User: The target is an HTH cro/C1-type domain-containing protein.

Target sequence: MKKKFQDSISNSVYKYRVLSRLSQQDLADKVGVSKQTIFVMEKGNYTPSLLLALRIANFFDVEITKIFTYEPGGHKNEE

Starting binder: SSESEEEEEKESQALFFRVYRLIKGNKDLVKFLQKQGKKIPEAQQGESPESELEALKQLAAMLEELKKKQEEEKQ

In silico complex, binder last:
Amino acid sequence: MKKKFQDSISNSVYKYRVLSRLSQQDLADKVGVSKQTIFVMEKGNYTPSLLLALRIANFFDVEITKIFTYEPGGHKNEE
Amino acid sequence: SSESEEEEEKESQALFFRVYRLIKGNKDLVKFLQKQGKKIPEAQQGESPESELEALKQLAAMLEELKKKQEEEKQ
Repeated sequence: MKKKFQDSISNSVYKYRVLSRLSQQDLADKVGVSKQTIFVMEKGNYTPSLLLALRIANFFDVEITKIFTYEPGGHKNEE
Repeated sequence: SSESEEEEEKESQALFFRVYRLIKGNKDLVKFLQKQGKKIPEAQQGESPESELEALKQLAAMLEELKKKQEEEKQ
């Protein structure tokens, strides 16, 4: 059994970036972050600010809830 | 200090979680959020991180009001 008490947000940024034929650096420049931030986000190790999430969703013109998925953290026991 | 910046980042992240819960499953609120989000640099002169956070807080309040209005229309 694994418990996590911190909520997180998973994302599909890799999918939309590749579909748009952008490098990680290209996307980083467009949304105002470093390339490293895009890299870490695509690996699932980074929860963005709301502003960053909005910039990404609006850049790709997709619903923010389709590209970012809220993962509630620590109140449920896992099977 | 760096403590102040960490608190602002945590606050922005917590705001994202709160907003997500408001809009989840509600396409109208999602569209409203993203439309208003495009205006954040235009709505605030200076474009400082602090002014951006305040604009996002206002946006969250507007979402809460819109959701309440939707619920009132349903009775």

All structures and binding effects here are computed predictions, not laboratory measurements.

In the first trial, does changing binder leucine 56 to glutamine sacrifice predicted binding strength?

Advisor: No, predicted strength is preserved. Gln56 still rests against the target's Leu50 and Leu51 and adds hydrogen bonds to their backbone, while binder Leu15 loses touch with Leu50. The starting design remains the current lead.

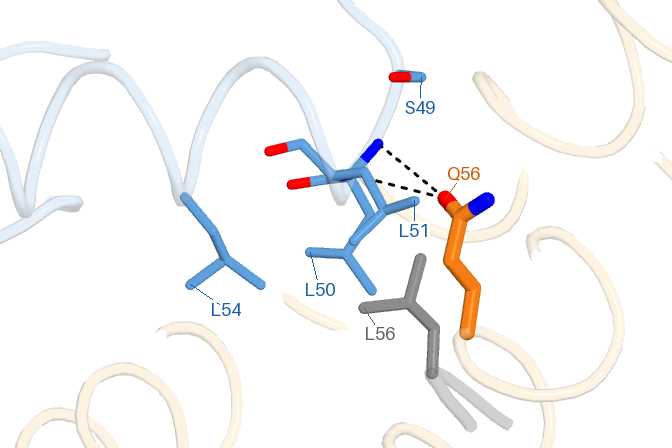
Leucine 56 (gray) to glutamine (orange), with target residues including Leu50 and Leu51 in blue. Throughout, dashed lines are the polar contacts of just the one model drawn; the discussion ignores those that don't recur across predictions.

User: Is phenylalanine 17 to lysine an upgrade or a downgrade?

Advisor: A predicted upgrade, and it becomes the current lead. In helix 1, Phe17 lies against target Asp7, Ser8, Ile9 and Tyr70. Lysine keeps Tyr70 and forms a salt bridge with Asp7, suggesting that positive charge suits this spot.

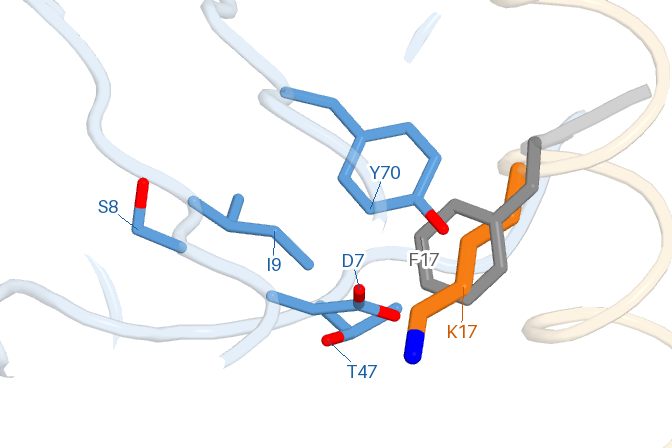
Phenylalanine 17 to lysine, near target Asp7 and Tyr70.

User: Do leucine 15 to lysine and lysine 38 to glutamine compromise recognition of the target?

Advisor: Yes, predicted recognition is severely compromised. The original residues touch target Leu50 and Asn58, respectively. The variant cannot be placed reliably, so contacts cannot show which change is responsible.

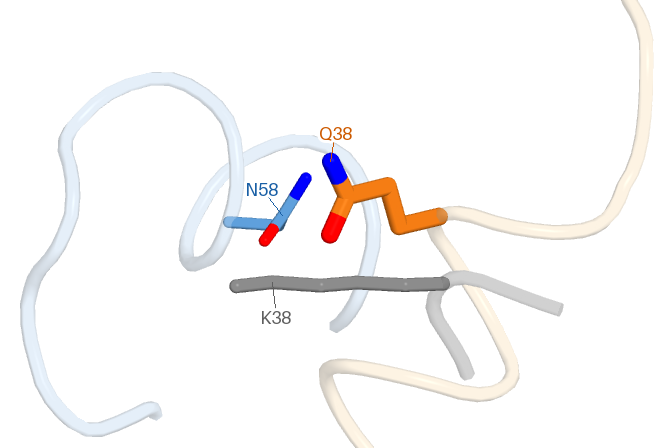
Lysine 38 to glutamine, near target Asn58.

User: Would tyrosine 20 to methionine make the binder better?

Advisor: Probably not; it looks unchanged and is not kept. Tyrosine's hydrogen bonds to the backbone of target Phe68 and Tyr70 disappear, but methionine reaches target Ile9 and Ile64, and that hydrophobic contact may compensate.

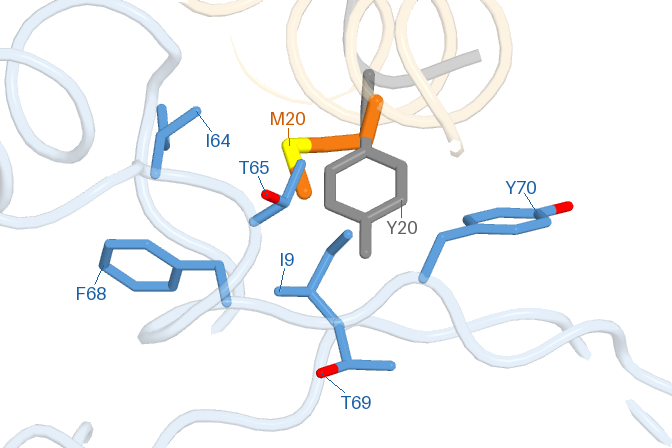
Tyrosine 20 to methionine, near target Ile9, Ile64 and Phe68.

User: Do serine 12 to leucine and tyrosine 20 to leucine sacrifice modelled binding strength?

Advisor: No, modelled strength holds, and the current lead stays. Position 12 gives up target Ser49 and a backbone hydrogen bond with Leu50. Binder Leu20 loses tyrosine's hydrogen bonds but nestles against target Ile9, Phe68 and Tyr70.

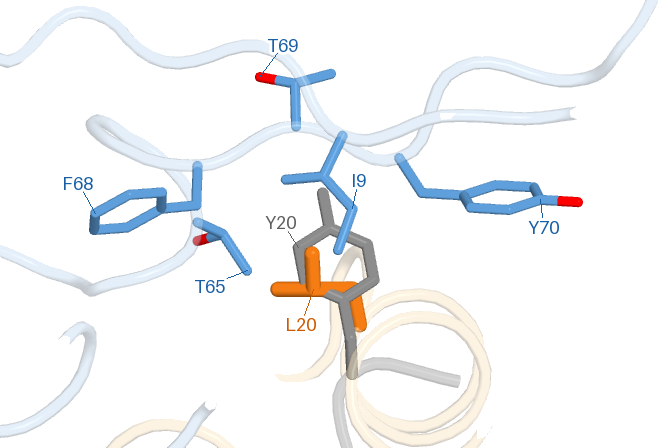
Tyrosine 20 to leucine, near target Ile9, Phe68 and Tyr70.

User: Is glutamate 9 to glutamine with phenylalanine 16 to lysine an upgrade or a downgrade?

Advisor: A predicted downgrade. Position 9 has little contact either way, whereas Phe16 sits among target Pro48, Leu50, Ala53 and Phe68. Lysine loses Ala53 and Phe68. A charge in this hydrophobic patch is a plausible cause, though the changes are not separated.

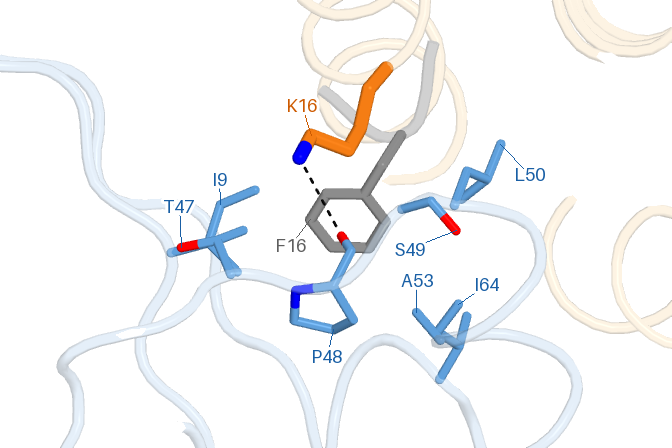
Phenylalanine 16 to lysine, near target Pro48, Leu50 and Ala53.

User: Does phenylalanine 16 to leucine compromise recognition?

Advisor: Yes, recognition is predicted to suffer. Leucine touches target Ile9 and Leu50 but loses Pro48, Ala53 and Phe68. Being hydrophobic seems insufficient here without the ring's size and shape.

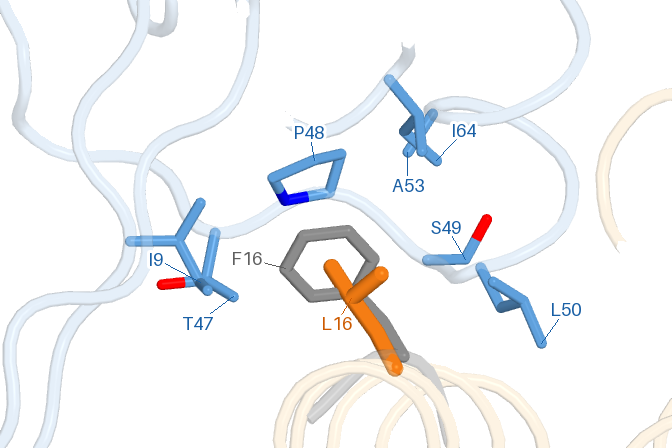
Phenylalanine 16 to leucine, near target Ile9, Leu50 and Ala53.

User: Would glutamine 34 to methionine improve the binder?

Advisor: Probably not; it looks far worse. From helix 2, Gln34 hydrogen-bonds to target Asn58 and the backbone of Val62 and Ile64. The variant has no dependable bound arrangement, perhaps because methionine lacks the amide that pairs with that backbone.

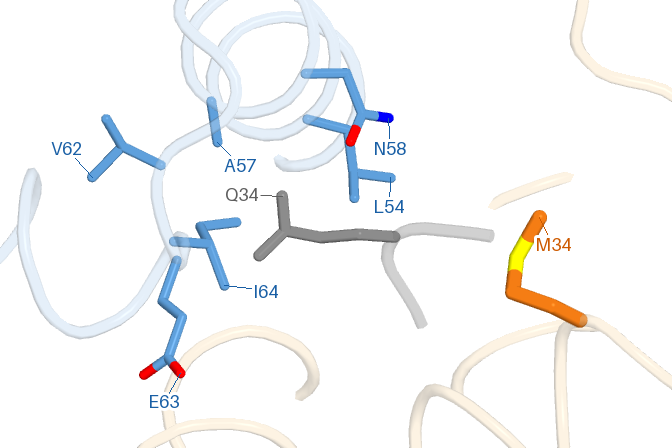
Glutamine 34 to methionine, overlaid on the earlier pose near target Asn58, Val62 and Ile64.

User: With Lys17 now in the binder, does leucine 56 to glutamine sacrifice predicted strength?

Advisor: No, predicted strength improves, making this the current lead. From helix 3, Gln56 again retains contact with target Leu50 and Leu51 and hydrogen-bonds to their backbone. Binder Arg21 also gains a hydrogen bond to target Tyr70. Gln56's own contacts do not explain why it helps only now.

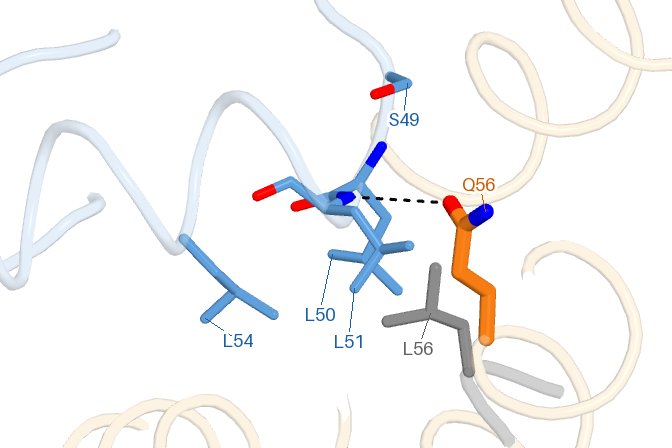
Leucine 56 to glutamine, near target Leu50 and Leu51.

User: Is glutamine 34 to asparagine an upgrade or a downgrade?

Advisor: A computed downgrade. Asparagine keeps the amide but is a carbon shorter, apparently too short to reproduce glutamine's hydrogen bonds, and only grazes target Val62 and Glu63. Binder Lys27 also loses its salt bridge to Glu63.

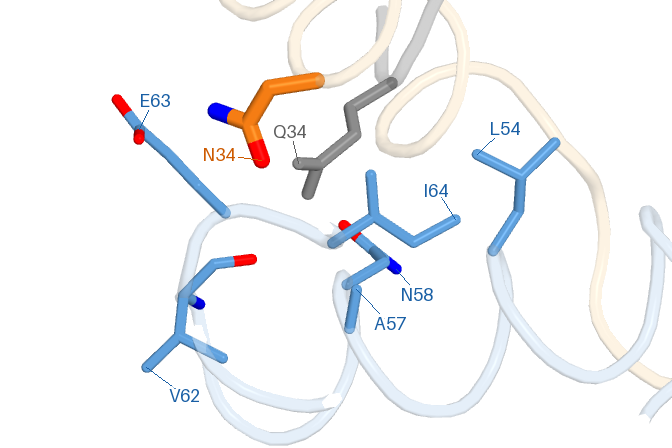
Glutamine 34 to asparagine, near target Val62, Glu63 and Ile64.

User: Do isoleucine 23 to valine and leucine 59 to phenylalanine compromise recognition?

Advisor: Yes, modelled recognition falls sharply. Position 23 loosens its contact with target Thr65, position 59 moves from brushing target Leu54 to leaning on Leu50, and the binder shifts. The bulkier ring may displace it, but neither change is tested alone.

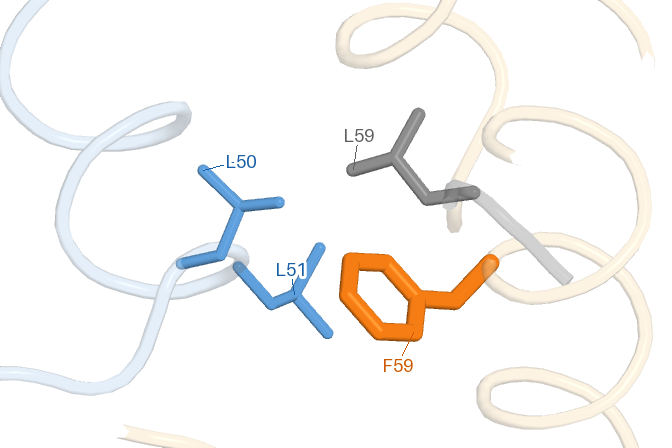
Leucine 59 to phenylalanine, near target Leu50 and Leu51, with the old binder overlaid on the new pose.

User: Would glutamate 9 to aspartate with tyrosine 20 to phenylalanine make the binder better?

Advisor: Probably not; it looks much worse. Position 9 makes no lasting contact in either form. Phe20 gains hydrophobic contacts and loses the hydrogen bond to target Phe68's backbone. Methionine and leucine forgo that bond without apparent cost, so its loss does not explain the drop.

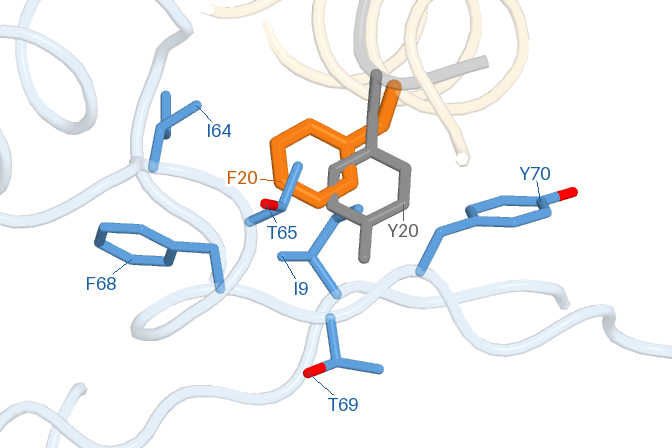
Tyrosine 20 to phenylalanine, near target Ile9, Phe68 and Tyr70.

User: Does lysine 27 to arginine sacrifice expected binding strength?

Advisor: No, expected strength is preserved. Either positive side chain forms a salt bridge with target Glu63, and the current lead keeps lysine.

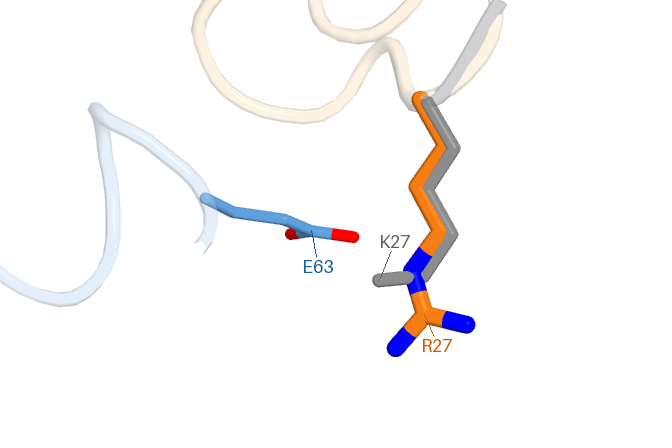
Lysine 27 to arginine, near target Glu63.

User: Is tyrosine 20 to methionine with proline 41 to valine an upgrade or a downgrade?

Advisor: A predicted upgrade, and both changes enter the current lead. Met20 gives up tyrosine's hydrogen bond and fits against target Ile9, Thr65 and Phe68. Position 41 moves from target Leu51 to Leu54 and Arg55, and removing proline may steady helix 2. Methionine alone is neutral in an earlier design, which hints at valine or the combination without settling it.

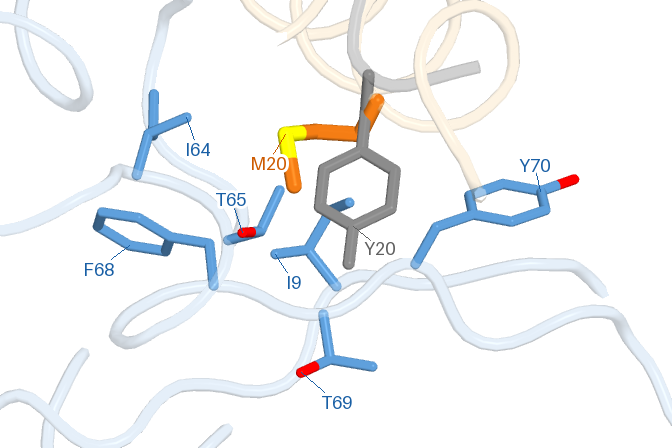
Tyrosine 20 to methionine, near target Ile9, Thr65 and Phe68.

User: Does aspartate 28 to serine compromise recognition?

Advisor: No, predicted recognition is unaffected. Neither residue at this helix 2 position consistently reaches the target, and the change is not kept.

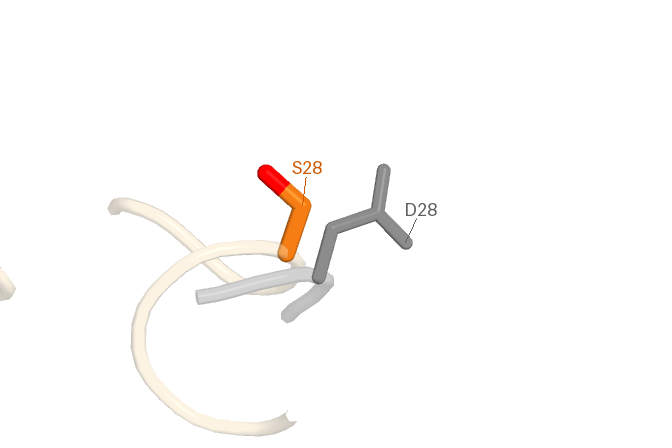
Aspartate 28 to serine, with no target residue close enough to draw.

User: Would glutamate 5 to proline with isoleucine 40 to leucine improve the binder?

Advisor: Probably not; it looks unchanged, so the current lead stands. Position 5 stays off the interface, while Leu40 meets target Leu51 more fully than isoleucine does.

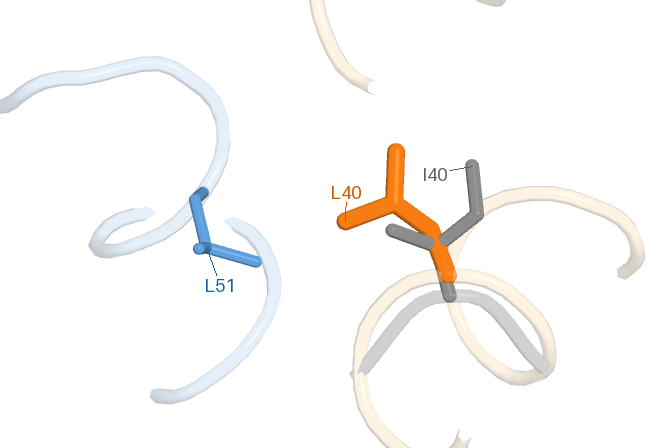
Isoleucine 40 to leucine, near target Leu51.

User: In the current lead, does glutamine 34 to asparagine sacrifice predicted strength?

Advisor: Yes, predicted strength is sacrificed. Asparagine keeps the hydrogen bond to target Ile64's backbone but misses Val62, again suggesting insufficient reach. Binder Glu52 also loses its salt bridge to target Arg55, and new contacts elsewhere do not appear to compensate.

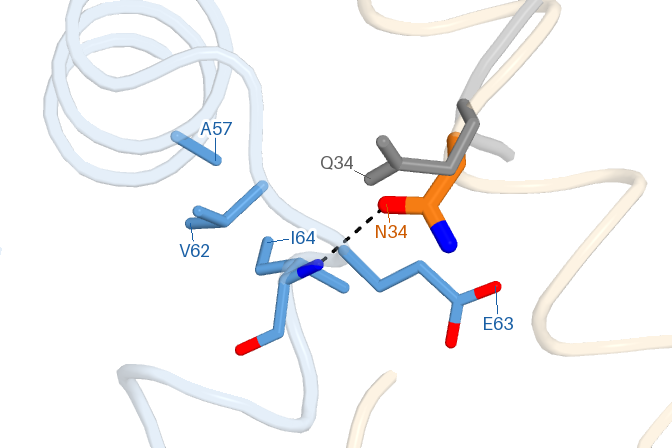
Glutamine 34 to asparagine, near target Val62, Glu63 and Ile64.

User: Which design is best overall?

Advisor: The current lead, predicted to be far better than the start. It carries phenylalanine 17 to lysine, tyrosine 20 to methionine, proline 41 to valine and leucine 56 to glutamine.

Final binder: SSESEEEEEKESQALFKRVMRLIKGNKDLVKFLQKQGKKIVEAQQGESPESELEAQKQLAAMLEELKKKQEEEKQ

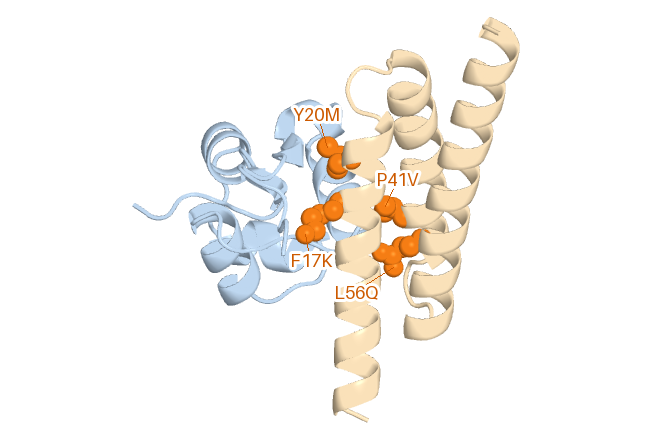
The final complex, with the target pale blue, the binder pale orange and the changed side chains as orange spheres.

User: What does this target want from a binder?

Advisor: The predictions favor a hydrophobic center bordered by well-placed polar groups. Binder Phe16 supplies a large ring for the patch around target Leu50, Ala53 and Phe68, supported by the binder's nonpolar Val19, Met20, Leu33 and Val41. Binder Gln34 offers an amide long enough to reach the backbone of target Val62 and Ile64, and binder Gln56 does likewise at target Leu50 and Leu51. Complementary charges pair binder Lys17 and Arg21 with target Asp7, and binder Glu52 with target Arg55.

They disfavor a smaller or charged residue at binder position 16, and a shorter or nonpolar one at 34. They also argue against combining Lys15 with Gln38, Val23 with Phe59, or Asp9 with Phe20 in the binder, though the harmful member of each pair remains uncertain.